# Fitting a nanobody to an Asp23/Gls24 protein

A surface that mixes oily side chains with charged ones is an awkward site to bind. A binder must cover the hydrophobic parts while giving any charge it buries a partner to replace the lost water. The target here, an Asp23/Gls24 family envelope stress response protein from Mycoplasmatota, presents such a surface, largely on helices. Every structure and verdict below comes from computer prediction, and none from experiment.

Target sequence: MNEKKSFVLDLFIDAIKTSPGIKEIIGLEENYDKDKKEDKLNVEYINNAWDLSVSLIILKNANCKDILNSISSLLNYRFKQEKLKLGKINIYIEGISND

Starting nanobody: QVQLVESGGGLVQAGDSLRLSCAASGRGVSRANYGWFRQALGKEREFVAVISWYLDSTYYTDSVKGRFTISRDNAKNTVYLQMNSLKPEDTAVYYCARLGLGLLYWRRLMEAVEYWGQGTQVTVSS

Here is the predicted structure of the unmutated complex.
Amino acid sequence: MNEKKSFVLDLFIDAIKTSPGIKEIIGLEENYDKDKKEDKLNVEYINNAWDLSVSLIILKNANCKDILNSISSLLNYRFKQEKLKLGKINIYIEGISND
Amino acid sequence: QVQLVESGGGLVQAGDSLRLSCAASGRGVSRANYGWFRQALGKEREFVAVISWYLDSTYYTDSVKGRFTISRDNAKNTVYLQMNSLKPEDTAVYYCARLGLGLLYWRRLMEAVEYWGQGTQVTVSS
């Protein structure tokens, strides 16, 4: 169980990092306080599929639609390769960075 | 400023046990994946074991499965490799490595390494 969950999370992180225009993945910082908010980066096995959730800070010139399509397409491709069932993908844009 | 310092290598006999340690420091030390790699004389460096930051999930190369155990102590920022039932073919320089997030299973693990330690020699005599 933990091995599969850790593998799916790692695969999700890679898909996000591969997409251009993302400044920050919320919930990966060492001092992130999970007790104050719901998990901002999460994978769960529900109804025989993997539901994925992440909150992002994106760059000012980034196209939100392109980011979402890129992540979704890559996840569908890689889940098929790994014979995993992909469920819901929830991507929240929490902010925009000028940096 | 990431540093990895290995210790615990030495000369042992076949069947003995040895425990390697890797003291890690630097930014993001607690939210990183760590692994052990080894390089025998005249051979390419090869993957031995990795421990992920998420739930401390572990993965091993087939030749050490059941004999070696990777673990971590987050309070000490130290990664360990417990090596039991050592064989002469385990003779190598063992390297601690820090690996990037999102790069473990589906990629060649050598390409996922961001920082290497200096290595510690393990020699197993028959």

Residues are numbered sequentially along each chain, not by an antibody scheme. All changes are in the nanobody's binding loops, CDR1 to CDR3, and each mutant is compared with the best design so far.

## 1. S57N

Problem: What does S57N, which trades a CDR2 hydroxyl for an amide, do?

Solution: It is predicted to weaken binding. Serine hydrogen-bonds to the backbone of target N2 and rests against E3. The longer asparagine may not suit that spacing, though the mutant's placement is too uncertain to tell.

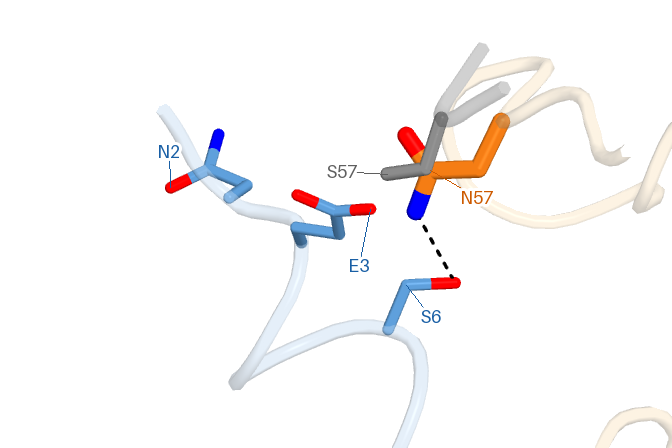
S57N near target N2, E3 and S6, with the old side chain gray, the new one orange and target residues blue. The close-ups each come from a single predicted structure, whose polar contacts are dashed; some don't hold up in repeat predictions, and the text doesn't count them.

## 2. G28T and L55D

Problem: How do G28T in CDR1 and L55D in CDR2 fare together?

Solution: This mutant is a poorer predicted binder. The G28 backbone hydrogen-bonds to target E30, and L55 lies against target N2 and K5. The new contacts are unclear, and this mutant alone cannot divide the blame.

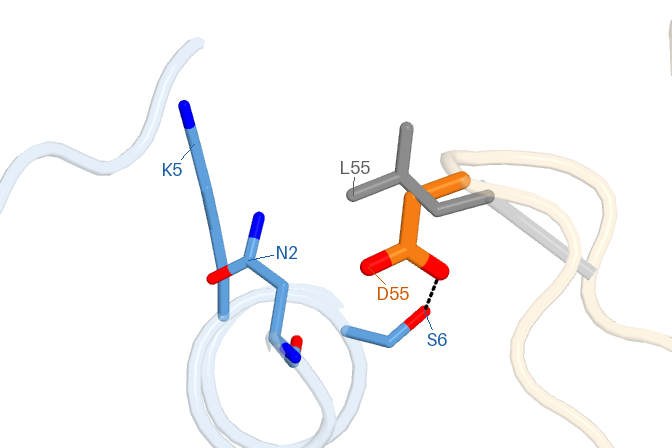
L55D with target N2, K5 and S6.

## 3. G28T

Problem: What about G28T by itself?

Solution: It is predicted to impair binding, so the starting design stays. Branched threonine restricts a backbone that glycine leaves flexible. In this setting that might disturb the bond to target E30, but no reliable model confirms it.

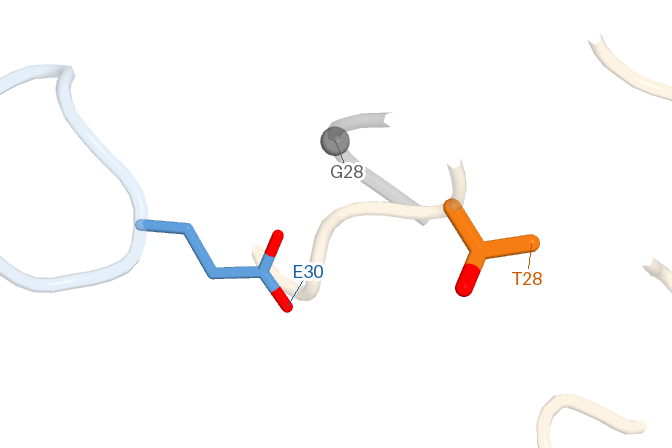
G28T laid onto the earlier design's pose, beside target E30.

## 4. R31L and Y54N

Problem: What follows from R31L in CDR1 combined with Y54N in CDR2?

Solution: The mutant is a far poorer predicted binder. Leucine cannot make R31's hydrogen bond to the backbone of target G27, and asparagine lacks the ring that Y54 spreads over target K5, S6 and L9. Either loss could matter, and no dependable arrangement emerges.

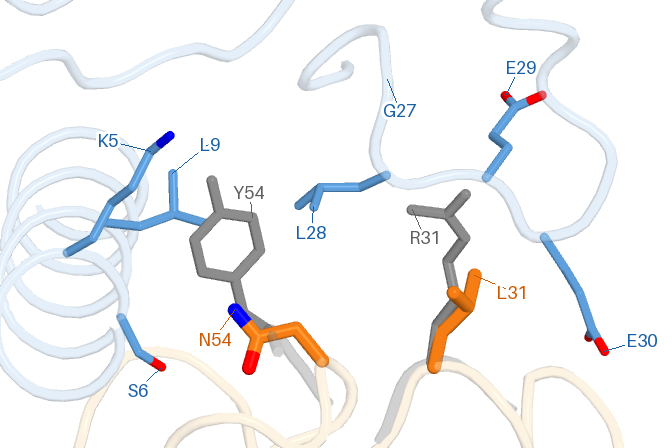
R31L and Y54N laid onto the earlier pose, with target K5, S6, L9 and G27 to E30.

## 5. L101F

Problem: How does L101F, an aromatic substitution in CDR3, perform?

Solution: The prediction is weaker binding. L101 sits against hydrophobic target I13 and L28, while its backbone bonds to K17. Phenylalanine keeps the oily character but changes the shape, and where it settles here is unresolved.

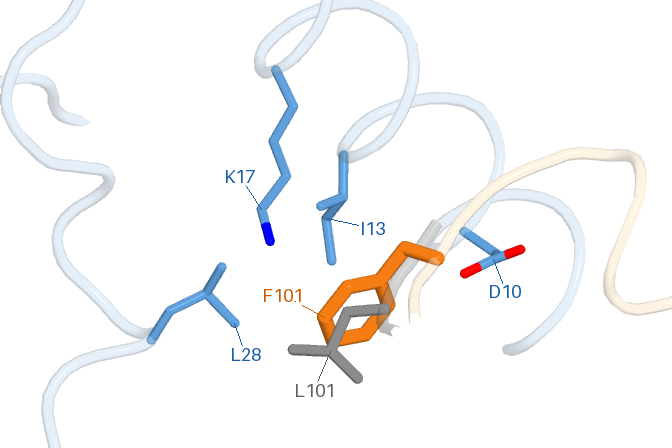
L101F among target D10, I13, K17 and L28.

## 6. L55D

Problem: What does L55D do alone?

Solution: It too is predicted to weaken binding. A short, charged side chain replaces the leucine lying against target N2 and K5. Aspartate is costly to strip of water and may find no compensating partners in this design, though its position is uncertain.

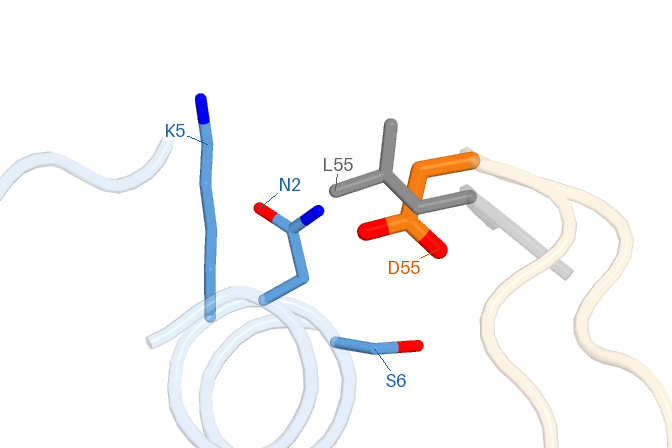
L55D beside target N2, K5 and S6.

## 7. G28D

Problem: What is the effect of an acid in CDR1, G28D?

Solution: It is predicted to impair binding severely. The glycine backbone bonds to target E30, so aspartate would bring one negative charge toward another. Repulsion is a plausible cause, although the mutant cannot be placed reliably.

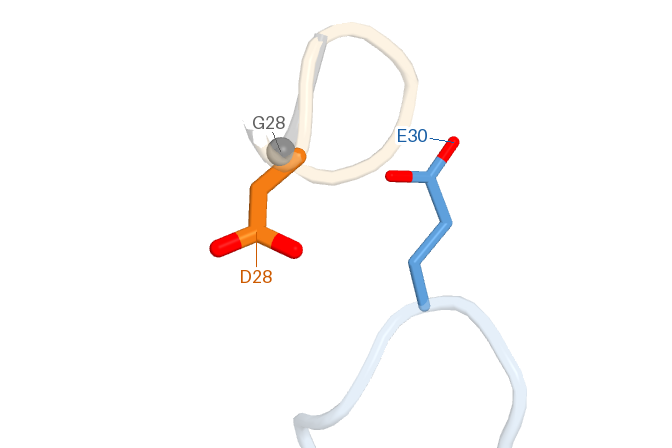
G28D laid onto the earlier pose, near target E30.

## 8. S52K

Problem: What happens with S52K, which puts a long, basic side chain in CDR2?

Solution: This mutant is a better predicted binder and becomes the best design so far. Serine hydrogen-bonds to target S6, whereas lysine reaches target D10 and forms a salt bridge.

Other contacts shift too. Binder L104 gains packing against target L11 and D14, and binder Y105 gains a hydrogen bond to target E82. Binder Y54 loses its backbone bond to target S6, and binder S57 loses its bond to target N2 and its packing on E3. The charge pair probably helps seat CDR3 more closely.

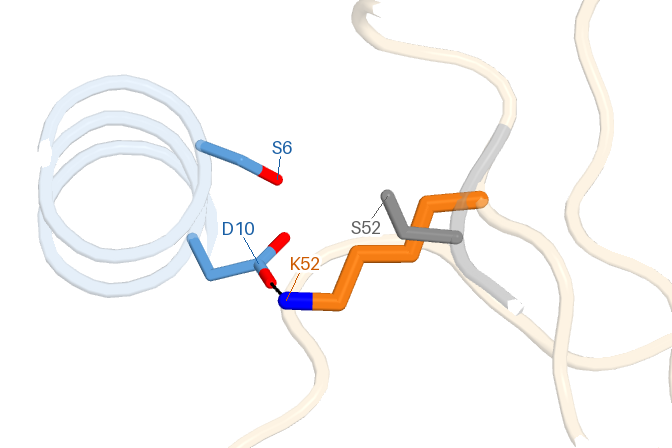
S52K with target S6 and D10.

## 9. L101F

Problem: With K52 in place, how does L101F fare?

Solution: It is predicted to weaken binding sharply. Leucine still touches target I13 and L28 and bonds to K17 through its backbone. With no trustworthy placement of the ring, the contacts do not explain the size of the drop.

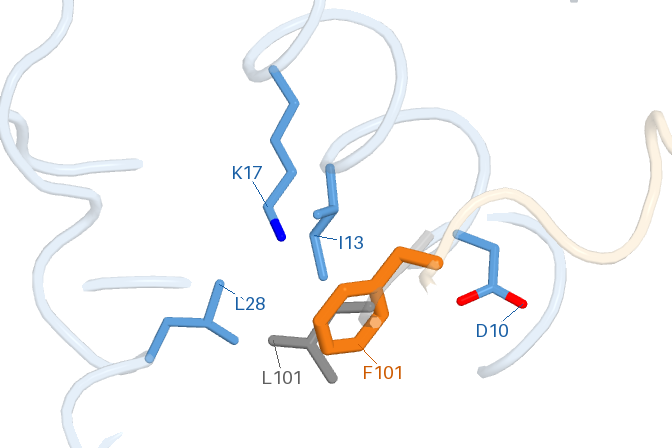
L101F near target D10, I13, K17 and L28.

## 10. A112G

Problem: What comes of removing a methyl group from CDR3 with A112G?

Solution: The result is a poorer predicted binder. Neither residue touches the target consistently, yet binder L101 loses contact with target I13, and binder Y105 lets go of target E82. Alanine may support the loop's shape, which glycine would loosen.

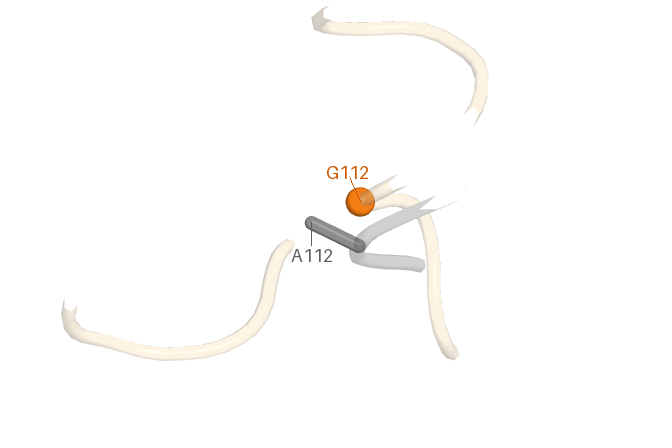
A112G, with no target residue close enough to draw.

## 11. L55P

Problem: What does proline do in CDR2, as L55P?

Solution: It is predicted to impair binding greatly. Leucine leans on target N2 and K5. Proline shortens that reach, removes the backbone NH and constrains the loop, any of which could be responsible. The model leaves the new contacts unsettled.

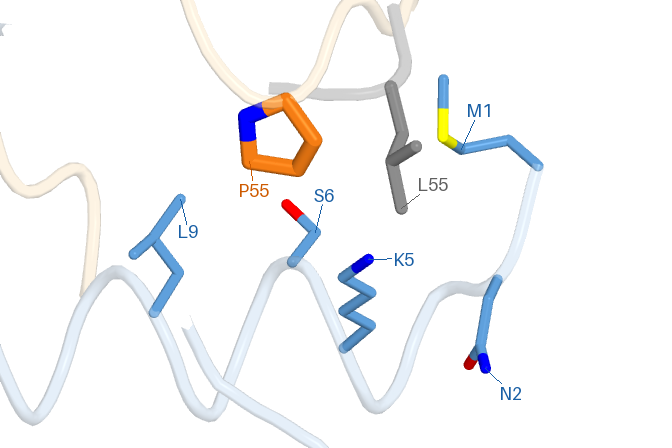
L55P with target M1, N2, K5, S6 and L9.

## 12. R31K and W106R

Problem: How does R31K in CDR1 perform alongside W106R in CDR3?

Solution: The pair yields a much poorer predicted binder. R31 bonds to the backbone of target G27, and W106 covers target F7, L11 and R78. Lysine offers fewer hydrogen-bond donors, while arginine at 106 would swap an aromatic surface for a positive charge near R78. Both explanations are guesses, since the changes come together and the docking is uncertain.

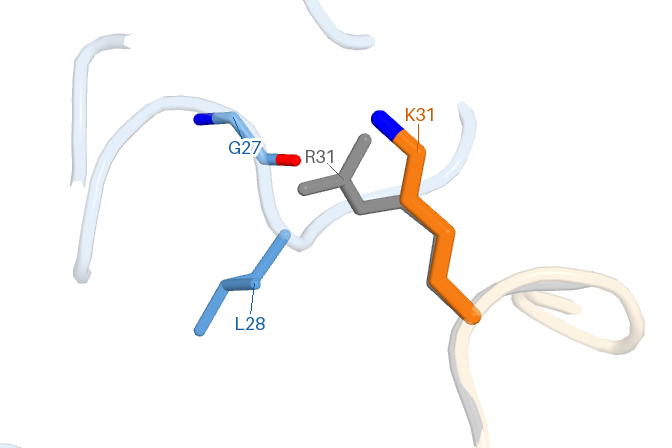
R31K laid onto the earlier pose, near target G27 and L28.

## 13. L104H

Problem: What is the result of L104H in CDR3?

Solution: Binding is predicted to weaken steeply. L104 nestles against target D10, L11 and D14. Histidine's flat, polar ring probably fits this spot less well, despite the nearby acids, though its own contacts cannot be established.

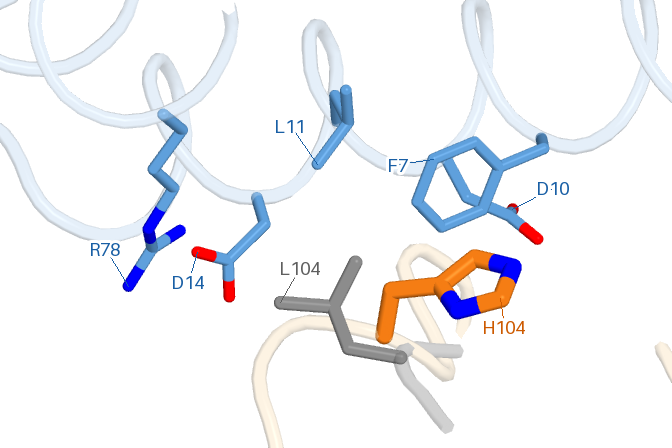
L104H laid onto the earlier pose, with target F7, D10, L11, D14 and R78.

## 14. G28E

Problem: What about the longer acid in CDR1, G28E?

Solution: This mutant is a far poorer predicted binder. It has no well-defined docking, but it echoes G28D. Glycine's backbone partner, target E30, and the neighbouring E29 presumably repel an added carboxylate.

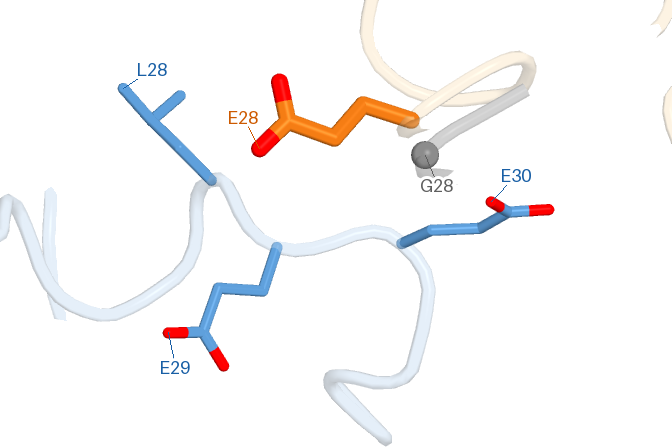
G28E near target L28, E29 and E30.

## 15. L104G

Problem: What happens when L104G removes that CDR3 side chain?

Solution: The change is predicted to impair binding heavily. Glycine has nothing to lay against target D10, L11 and D14, and the mutant's position is unclear. Taken with L104H, this suggests that the spot needs nonpolar bulk.

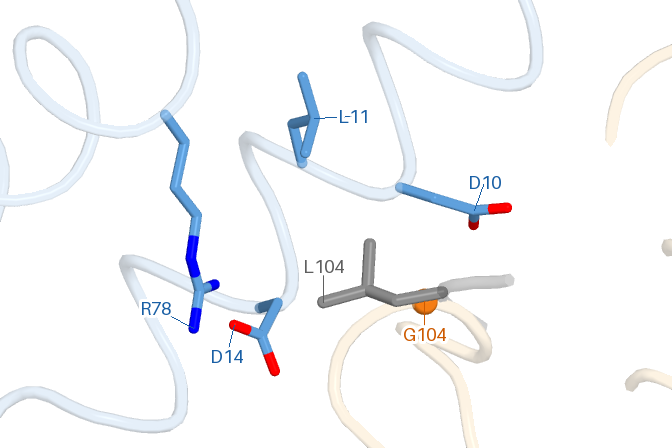
L104G laid onto the earlier pose, with target D10, L11, D14 and R78.

## 16. L103N

Problem: How does the neighbouring change L103N fare?

Solution: It gives a far poorer predicted binder. L103 bonds to target D10 through its backbone, which asparagine could also do, so the contacts do not explain the loss. Leucine may help shape CDR3, but there is no firm model to check this against.

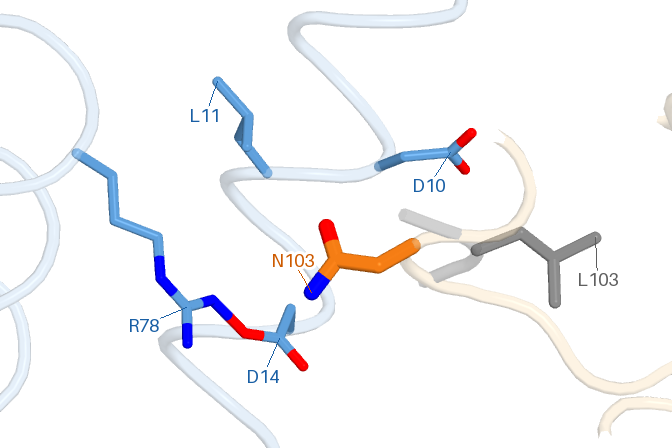
L103N near target D10, L11, D14 and R78.

## 17. S57Y

Problem: What does a large ring do in CDR2, as S57Y?

Solution: Much weaker binding is predicted. Serine now only grazes target E3 and S6, and tyrosine finds no clear resting place. Since asparagine also fares poorly, position 57 may favor a small residue.

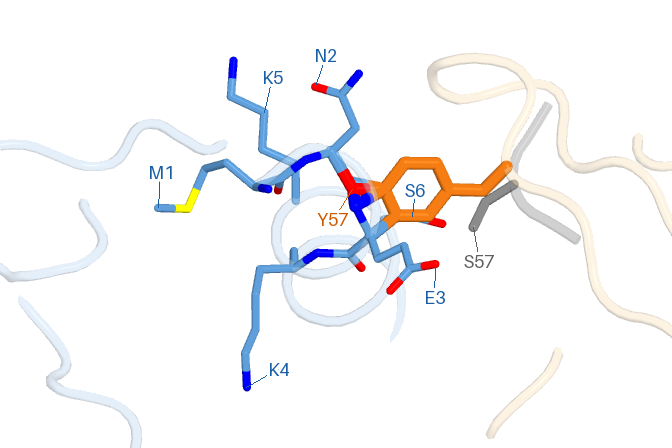
S57Y beside target M1 to S6.

## 18. G28T

Problem: What does G28T do in the design carrying K52?

Solution: Here it is predicted to strengthen binding, and it is carried forward. Glycine's backbone bond to target E30 disappears and threonine makes no lasting contact, so the contacts do not explain the gain. The starting design responds the opposite way, so the effect appears to depend on K52.

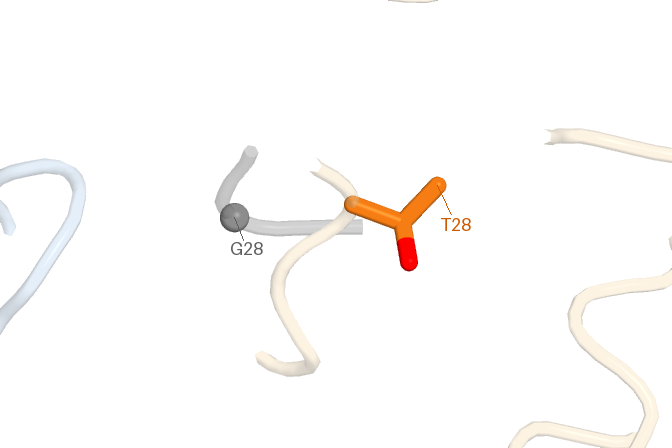
G28T with the old binder laid onto the new pose, and no target residue close enough to draw.

## 19. L55D and L101F

Problem: What do L55D and L101F do together, on top of T28 and K52?

Solution: They are predicted to improve binding, and both are kept. Where leucine leaned on target N2 and K5, D55 hydrogen-bonds to the backbone of K5 and S6 and to the S6 side chain, and its own backbone also bonds to S6. Aspartate suits such a spot near the start of a helix, where backbone NH groups lack partners. F101 keeps leucine's contacts with target I13, L28 and K17.

Elsewhere, binder T28 now hydrogen-bonds to target E30, and binder R27 rests against it. Binder R31 loses a salt bridge to target D39, while binder Y54 and W106 lose packing on target S6 and F7, respectively. Each change is predicted to weaken earlier designs on its own and neither is tested singly here, so neither can take the credit.

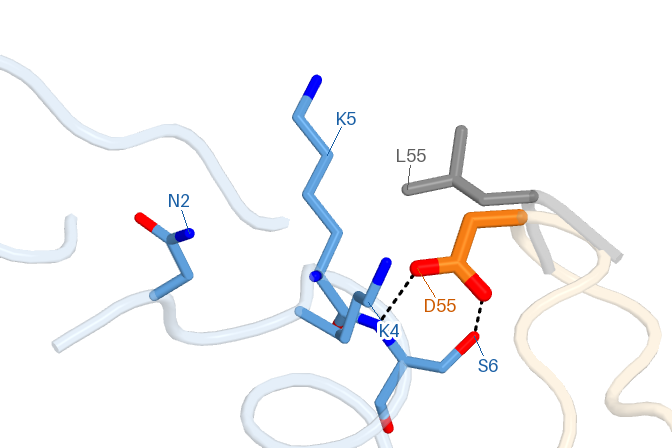
L55D with target N2, K4, K5 and S6.

## The resulting design

The best design overall carries G28T, S52K, L55D and L101F. It is a far better predicted binder than the start, with a moderately confident modelled interface.

Final sequence: QVQLVESGGGLVQAGDSLRLSCAASGRTVSRANYGWFRQALGKEREFVAVIKWYDDSTYYTDSVKGRFTISRDNAKNTVYLQMNSLKPEDTAVYYCARLGFGLLYWRRLMEAVEYWGQGTQVTVSS

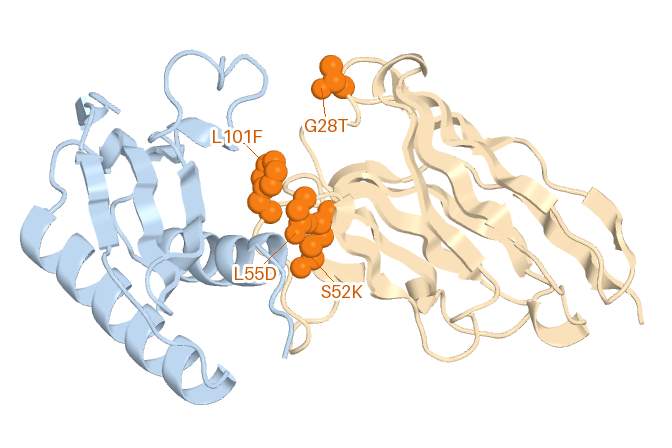
The final complex, with the target pale blue, the binder pale orange and the changed side chains as orange spheres.

## What this target wants

The predictions favor a binder organized around target D10, with a lysine at binder position 52 pairing with it and the CDR3 backbone at 102 and 103 donating hydrogen bonds. In the final model, binder R107 and R98 also pair with target D14 and E30.

Around these charges, they favor hydrophobic cover. Binder L104 lies across target F7, D10, L11 and D14, and binder position 101 meets target I13 and L28. The aromatic W53, Y54, Y105 and W106 cover target L9, F7 and L11, although their individual worth is untested. Threonine at 28, aspartate at 55 and phenylalanine at 101 are favored only in particular combinations.

The predictions disfavor acids at binder position 28, proline at 55, larger residues at 57, asparagine at 103, histidine or glycine at 104, and glycine at 112.